Mutating a minibinder against an ASCH domain-containing protein

The binder covered a stretch of helices and loops near the C-terminal end of its target, an ASCH domain-containing protein. Leucines, prolines, a glycine and a valine made much of this surface nonpolar, with a tyrosine and a histidine at one end of the stretch and a glutamate, a threonine and a tryptophan toward the other. All structures and binding outcomes here were computed, and none was measured.

Target sequence: MKRQVLQFSEPLKQAILDGYKVQTRRIVKPQPTQPTTIWYADASDSGKWVAMGPSRKGSAELRKTSSWISCPYGKSGESILLADESGTPFASAVVVGVRIQRLQSLSEADARAEGTLALYHSSSLLPGVPLQTAFALNWCERYGTHAWAANPWVWVVEFRRRQDGLQED

Starting binder, 83 residues: FEELERRFEESYKRVKELQRRIRELERQGKTDSEEYKRLVKEYEKAFGEMSEVNDEIIDYFEENGLTYGDLLQYLLEFMRRMR

Here is the predicted structure of the unmutated complex.
Amino acid sequence: MKRQVLQFSEPLKQAILDGYKVQTRRIVKPQPTQPTTIWYADASDSGKWVAMGPSRKGSAELRKTSSWISCPYGKSGESILLADESGTPFASAVVVGVRIQRLQSLSEADARAEGTLALYHSSSLLPGVPLQTAFALNWCERYGTHAWAANPWVWVVEFRRRQDGLQED
Amino acid sequence: FEELERRFEESYKRVKELQRRIRELERQGKTDSEEYKRLVKEYEKAFGEMSEVNDEIIDYFEENGLTYGDLLQYLLEFMRRMR
């Protein structure tokens, strides 16, 4: 099977190599156009997800508000390649888990797992701010001034780097 | 606020200078040197001082009815100005 590829900036590549970046967040495309409360994973472990929202305004009852979608980076148990911004692989990893969350649901623990501490040592990030703020600033630097306020749904990909370098599955 | 901003700029400049010196020693492979260890401790202290000023800026924003989004906008503009 062809492996999926995730690309990372140099500080975040180093955070992966140092063993403390184990999550990455990527925008779900397309974003739901109808009000959406939560996403459900297919019980059959197909790797597919569906958006769920109120069946009508004010209802506690939920119904599907999207088609089924797959994470473009894989599902639990699958291999991925980790590459730098030029596309050059530097490691391989196994997907440990995938979920969909609102971007702003990121906790401090999530910000640590994203390797955000490495960004303080980068020339491009502001030192001295709380870790979640550092993540938000970096997000806005990548996606635009309003990208954090947009609070999009994101894929959260959890992965574990393989220790014996690049390998084929 | 101008006083907080001056202190924030001063602490930022100190942190960035320490980062520059630390990165230079890392490029030279001198991460076991006493100079490197001293600079890392100075960096941690300077980082903490900058964090304290940031907390005061957050308090100022809250006291003046400004939002987290306003804070992020300020910090992004600060980063661009100090670049």

In the starting complex, binder helices 1 and 2 lay against target residues Y120 to V129, while helix 3 covered L126, L137 and their neighbors. Each candidate was made from the best design so far, called the reference, and compared with it.

Y43L, in binder helix 2, was predicted to bind worse. The tyrosine had rested against target H121 and hydrogen-bonded to it, whereas leucine made no lasting contact, and binder F47 lost target G128. In this setting, the shorter side chain without a hydroxyl probably left H121 less well held.

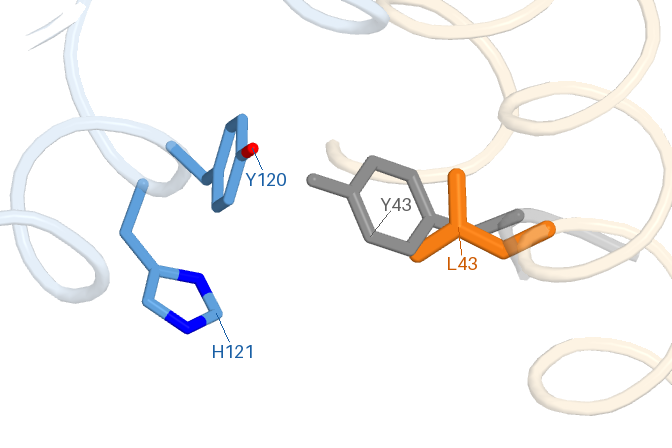
Y43L beside target Y120 and H121, with the old side chain gray, the new one orange and target residues blue. Each close-up shows one of several predicted models, with close polar atoms joined by dashes; the text goes by what most predictions agree on, which may be fewer bonds.

Q19F/Y43T/L72I/L75I was predicted to be very harmful. Binder Q19 and Y43 had hydrogen-bonded to the target's Y120 backbone and H121, respectively, and the helix 3 leucines had covered the nonpolar patch around target L137. The model could not place this candidate reliably, so no single mutation could be blamed.

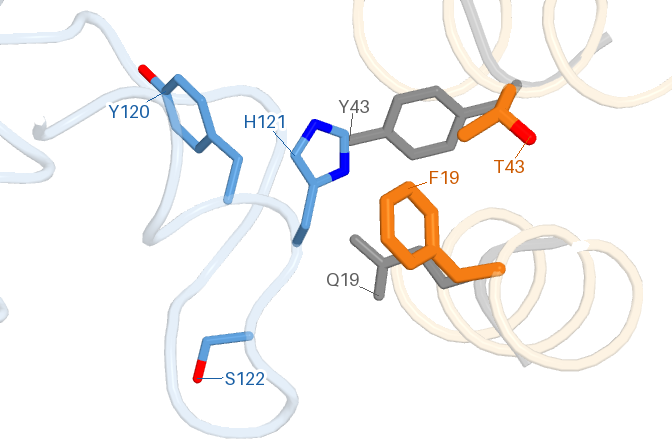
Q19F and Y43T, laid onto the reference pose, near target Y120, H121 and S122.

With V15T/K16R/F47L/L75Q, binding became far less likely, by the model. Binder V15 and F47 had touched target P127, K16 had bonded to the S123 backbone, and L75 had met L126 and L137. No trustworthy complex emerged. Putting polar groups into nonpolar contacts was one possible cause.

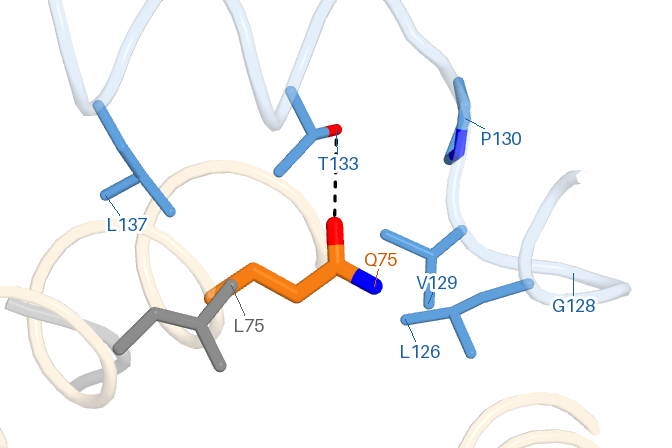
L75Q among target L126, V129, T133 and L137.

L75F alone was predicted to bind much worse. Leucine had fitted against target L126 and L137, and with phenylalanine the binder's placement became uncertain. Since both are hydrophobic, this helix 3 site seemed to depend on shape.

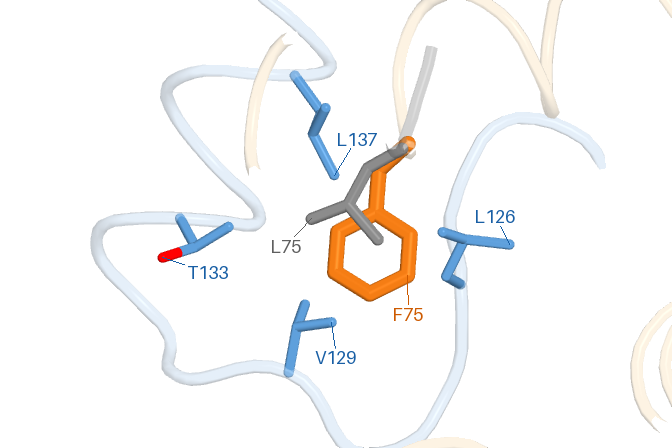
L75F with target L126, V129, T133 and L137.

The candidate T31E/F47R/M50L/S51R was much less likely to bind, by the model. Binder loop position 31 stayed off the interface. R47 and L50 kept only target P127 from their positions' former partners, while R51 touched P127 and G128. Losses elsewhere, including the salt bridge from binder R83 to target E141, suggested a disturbance reaching beyond helix 2.

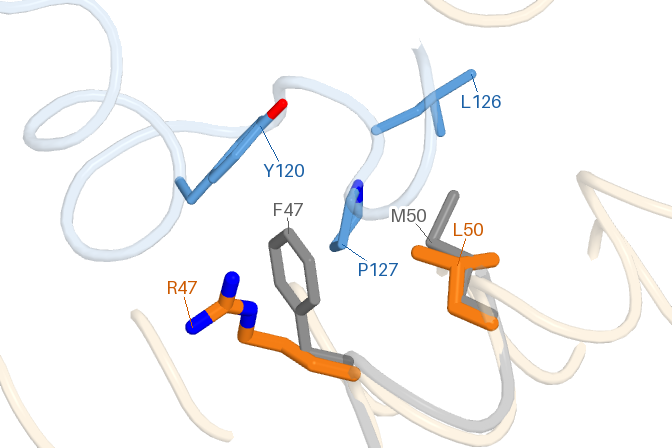
F47R and M50L near target Y120, L126 and P127, with the old binder laid onto the new pose.

F8W/Y43F was predicted to be harmful. In helix 1, the larger W8 touched target V129 in place of L126, and F43, lacking the hydroxyl, no longer held H121. Binder M50 also lost target L126. A new contact between binder Y68 and target W148 apparently did not compensate.

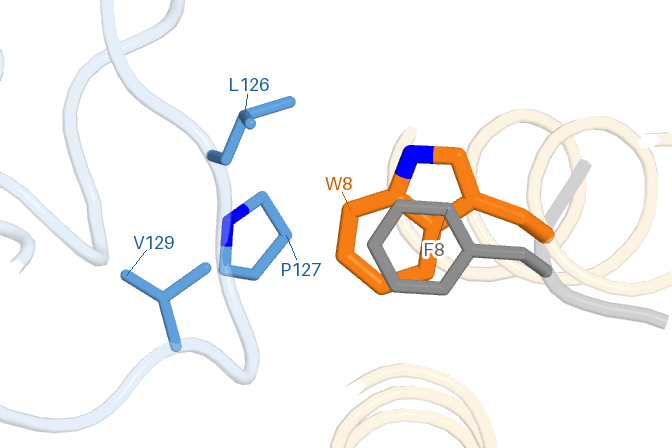
F8W beside target L126, P127 and V129.

R23K/Y43A/F47R/Q73M was predicted to be harmless, leaving binding about the same. Binder positions 23 and 43 let go of target H121, and R47 retained only P127, but M73 settled against T145, which glutamine had merely grazed. Losing the H121 contacts was thus tolerable in this combination, perhaps offset by the other mutations. The reference was unchanged.

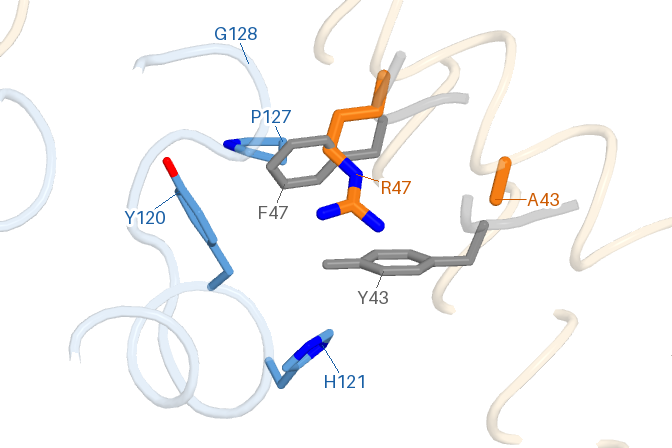
F47R and Y43A with target Y120, H121, P127 and G128.

For L75W, the prediction was much worse binding, and the model found no dependable arrangement. As with phenylalanine, a broad, rigid ring probably could not fit where leucine had met target L126 and L137.

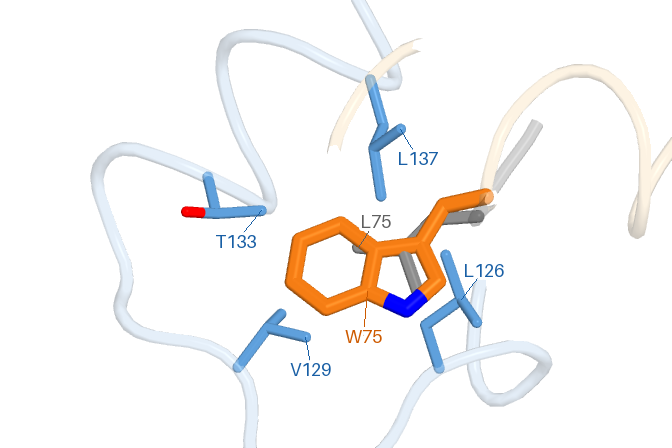
L75W with target L126, V129, T133 and L137.

S51L, in helix 2, was predicted to be strongly harmful. The small serine had sat against target G128, and the leucine candidate could not be positioned with confidence. Glycine lets a neighboring helix approach closely, so there may have been little room for a branched side chain.

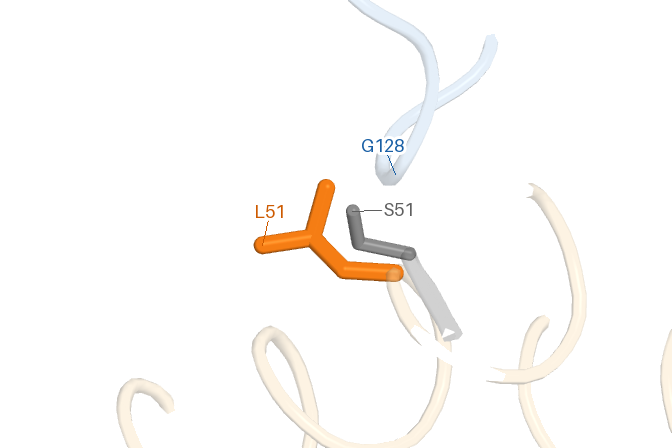
S51L, laid onto the reference pose, opposite target G128.

K16S/Q19D/M50V/R80H made binding less likely, by the model. Binder S16 lost the bond to the target's S123 backbone, and V50 kept P127 but lost L126 and G128. Hydrogen bonds moved from the target's Y120 backbone to H121 at position 19, and from T145 to E141 at position 80. Thinner coverage of the target may have contributed.

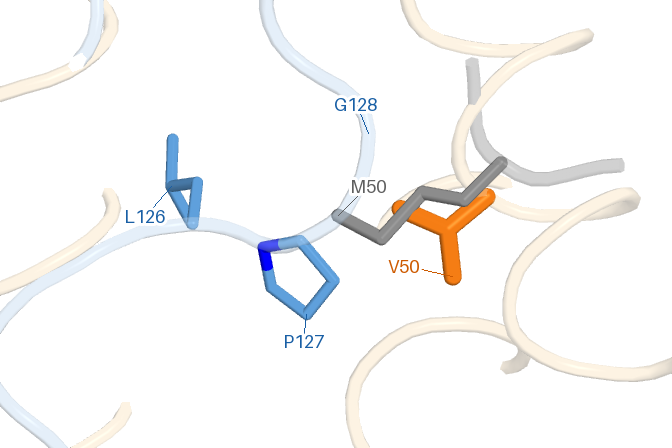
M50V next to target L126, P127 and G128.

M50F was predicted to bind far worse. The flexible methionine had lain along target L126, P127 and G128, and its replacement gave no reliable complex. A stiff aromatic ring was plausibly unable to follow that contour.

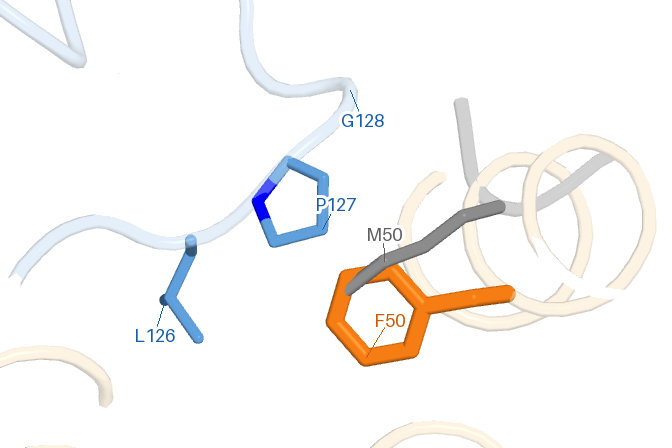
M50F next to target L126, P127 and G128.

N54Y, in helix 2, was predicted to bind better. Asparagine had touched only target V129. Tyrosine kept that contact, extended to P130 and hydrogen-bonded to T133, so its ring and hydroxyl appeared to suit a nonpolar patch with a polar rim. Binder K16 also gained target P127, and S51 bonded to the G128 backbone. This candidate replaced the starting design as the reference.

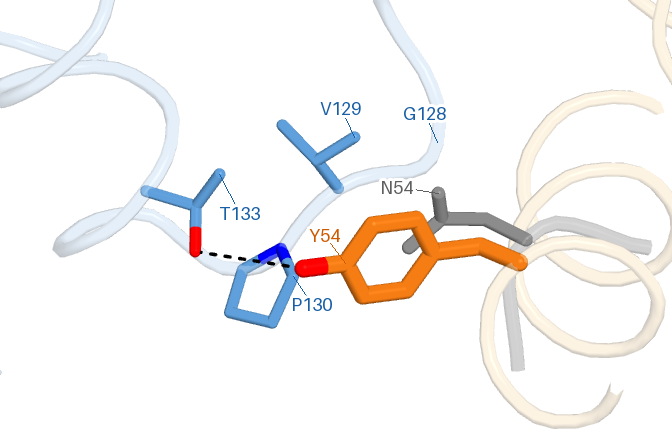
N54Y with target G128, V129, P130 and T133.

On that background, Q19R/L72M was predicted to be very harmful. Binder R19 traded the target's Y120 backbone for H121, and M72 kept A136 and L137 but lost W148. Binder K16 also left P127. These modest shifts did not fully explain so large a decline.

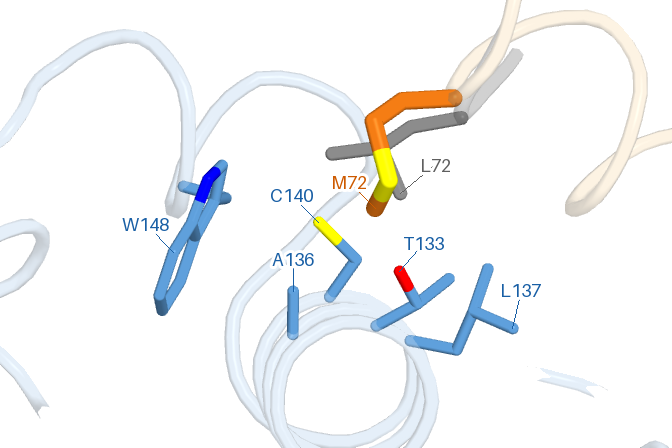
L72M among target T133, A136, L137, C140 and W148.

M50Q/I58A, both in helix 2, was predicted to be helpful. Binder Q50 gave up packing against target L126 and P127, stayed on G128 and hydrogen-bonded to the P127 backbone. Binder K16 exchanged P127 for a bond to the S123 backbone, and Y43 regained packing against H121. An amide may suit this exposed backbone, although I58A, with no stable target contact before or after, could have acted indirectly. Both mutations were carried forward.

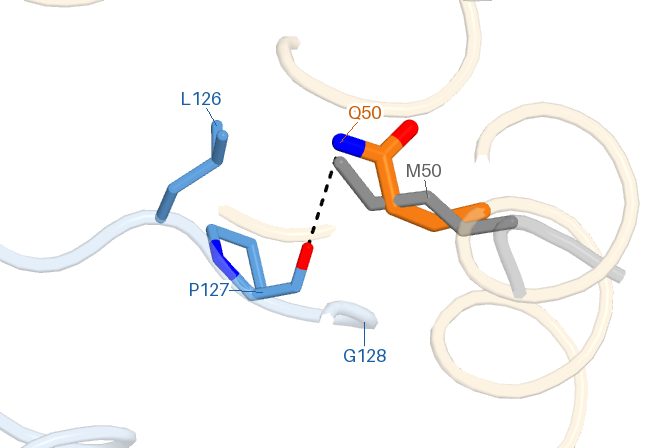
M50Q next to target L126, P127 and G128.

The candidate F8Q/V15I/Q19M/F47R was more likely to bind, by the model. Helix 1 changed partners on the target: position 8 moved from L126 to L125, position 15 from P127 to S124, and position 19 from the Y120 backbone to H121. Binder Y12 followed onto S124 and L125, while K16 lost its S123 bond. Where F47 had only packed, R47 hydrogen-bonded to target Y120 and the P127 backbone while still resting on P127, and Q50 gained a bond to the S124 backbone. F47R had already appeared in unfavorable and neutral combinations, so the gain could be assigned only to the set, which became the reference.

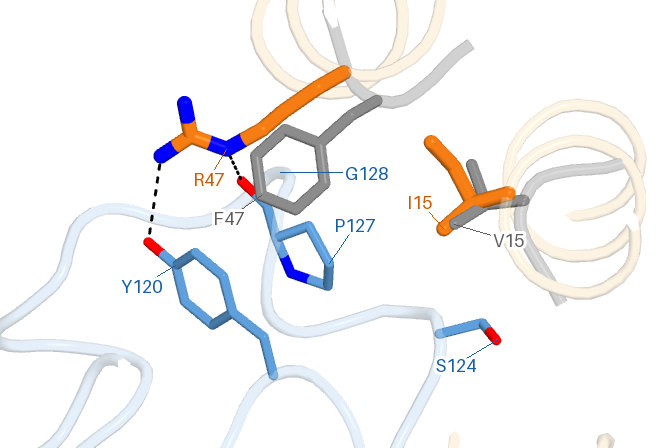
F47R and V15I with target Y120, S124, P127 and G128.

M19Q/Q50H/L72Y/F78W was predicted to bind much worse. It altered the binder's contacts with target H121, the S124 and G128 backbone, the A136/L137/W148 patch and L125, respectively. Crowding by the larger rings was plausible, but there was no credible complex in which to check it.

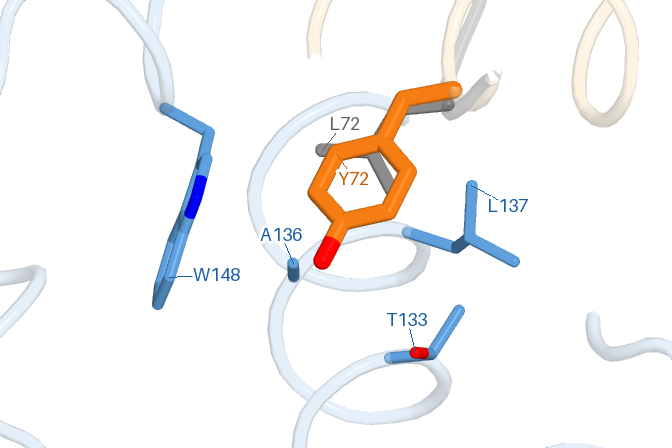
L72Y among target T133, A136, L137 and W148.

I15Q/M19N/Q73K/R83Y left binding far less likely, by the model. Binder Q15 shifted from target S124 to P127, N19 only brushed H121, and K73 stayed on T145. At the binder's tail, uncharged Y83 could not keep the salt bridge to E141. Binder Q8, Y12 and R47 also lost contacts, suggesting a widespread loosening.

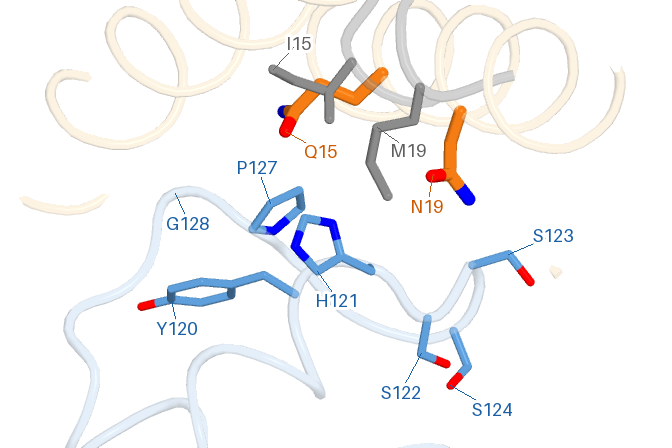
M19N and I15Q near target Y120, H121, S124 and P127.

The best design overall was therefore F8Q/V15I/Q19M/F47R/M50Q/N54Y/I58A. It was predicted to bind far better than the start, with a confidently modelled interface.

Final binder: FEELERRQEESYKRIKELMRRIRELERQGKTDSEEYKRLVKEYEKARGEQSEVYDEIADYFEENGLTYGDLLQYLLEFMRRMR

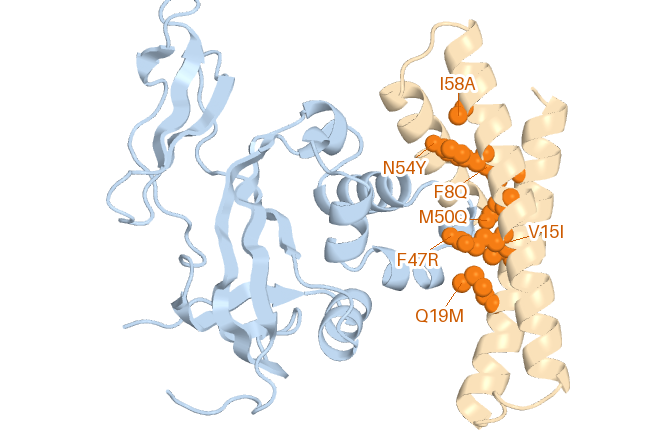
The whole final complex, with the target pale blue, the binder pale orange and side chains that differ from the start as orange spheres.

Against this target, the predictions favored an aliphatic core on binder helix 3, with L72, L75, L76 and M79 around target L137. Beside it, binder F78 rested on L125, Y68 bonded to T133, and positively charged R83 paired with E141. On helix 2 they favored side chains that both pack and hydrogen-bond. Tyrosine at 54, facing target V129, P130 and T133, was the only gain isolated by a single mutation. Glutamine at 50 and arginine at 47, which engaged the target's backbone, were supported only in combinations, as were Q8, I15 and M19, which joined Y12 and R23 along target H121, S124 and L125.

The predictions most clearly disfavored aromatic rings at binder position 75, phenylalanine at 50, and leucine in place of the small serine at 51, opposite target G128. Replacing L72 or R83 also looked risky, though those mutations were only seen alongside others.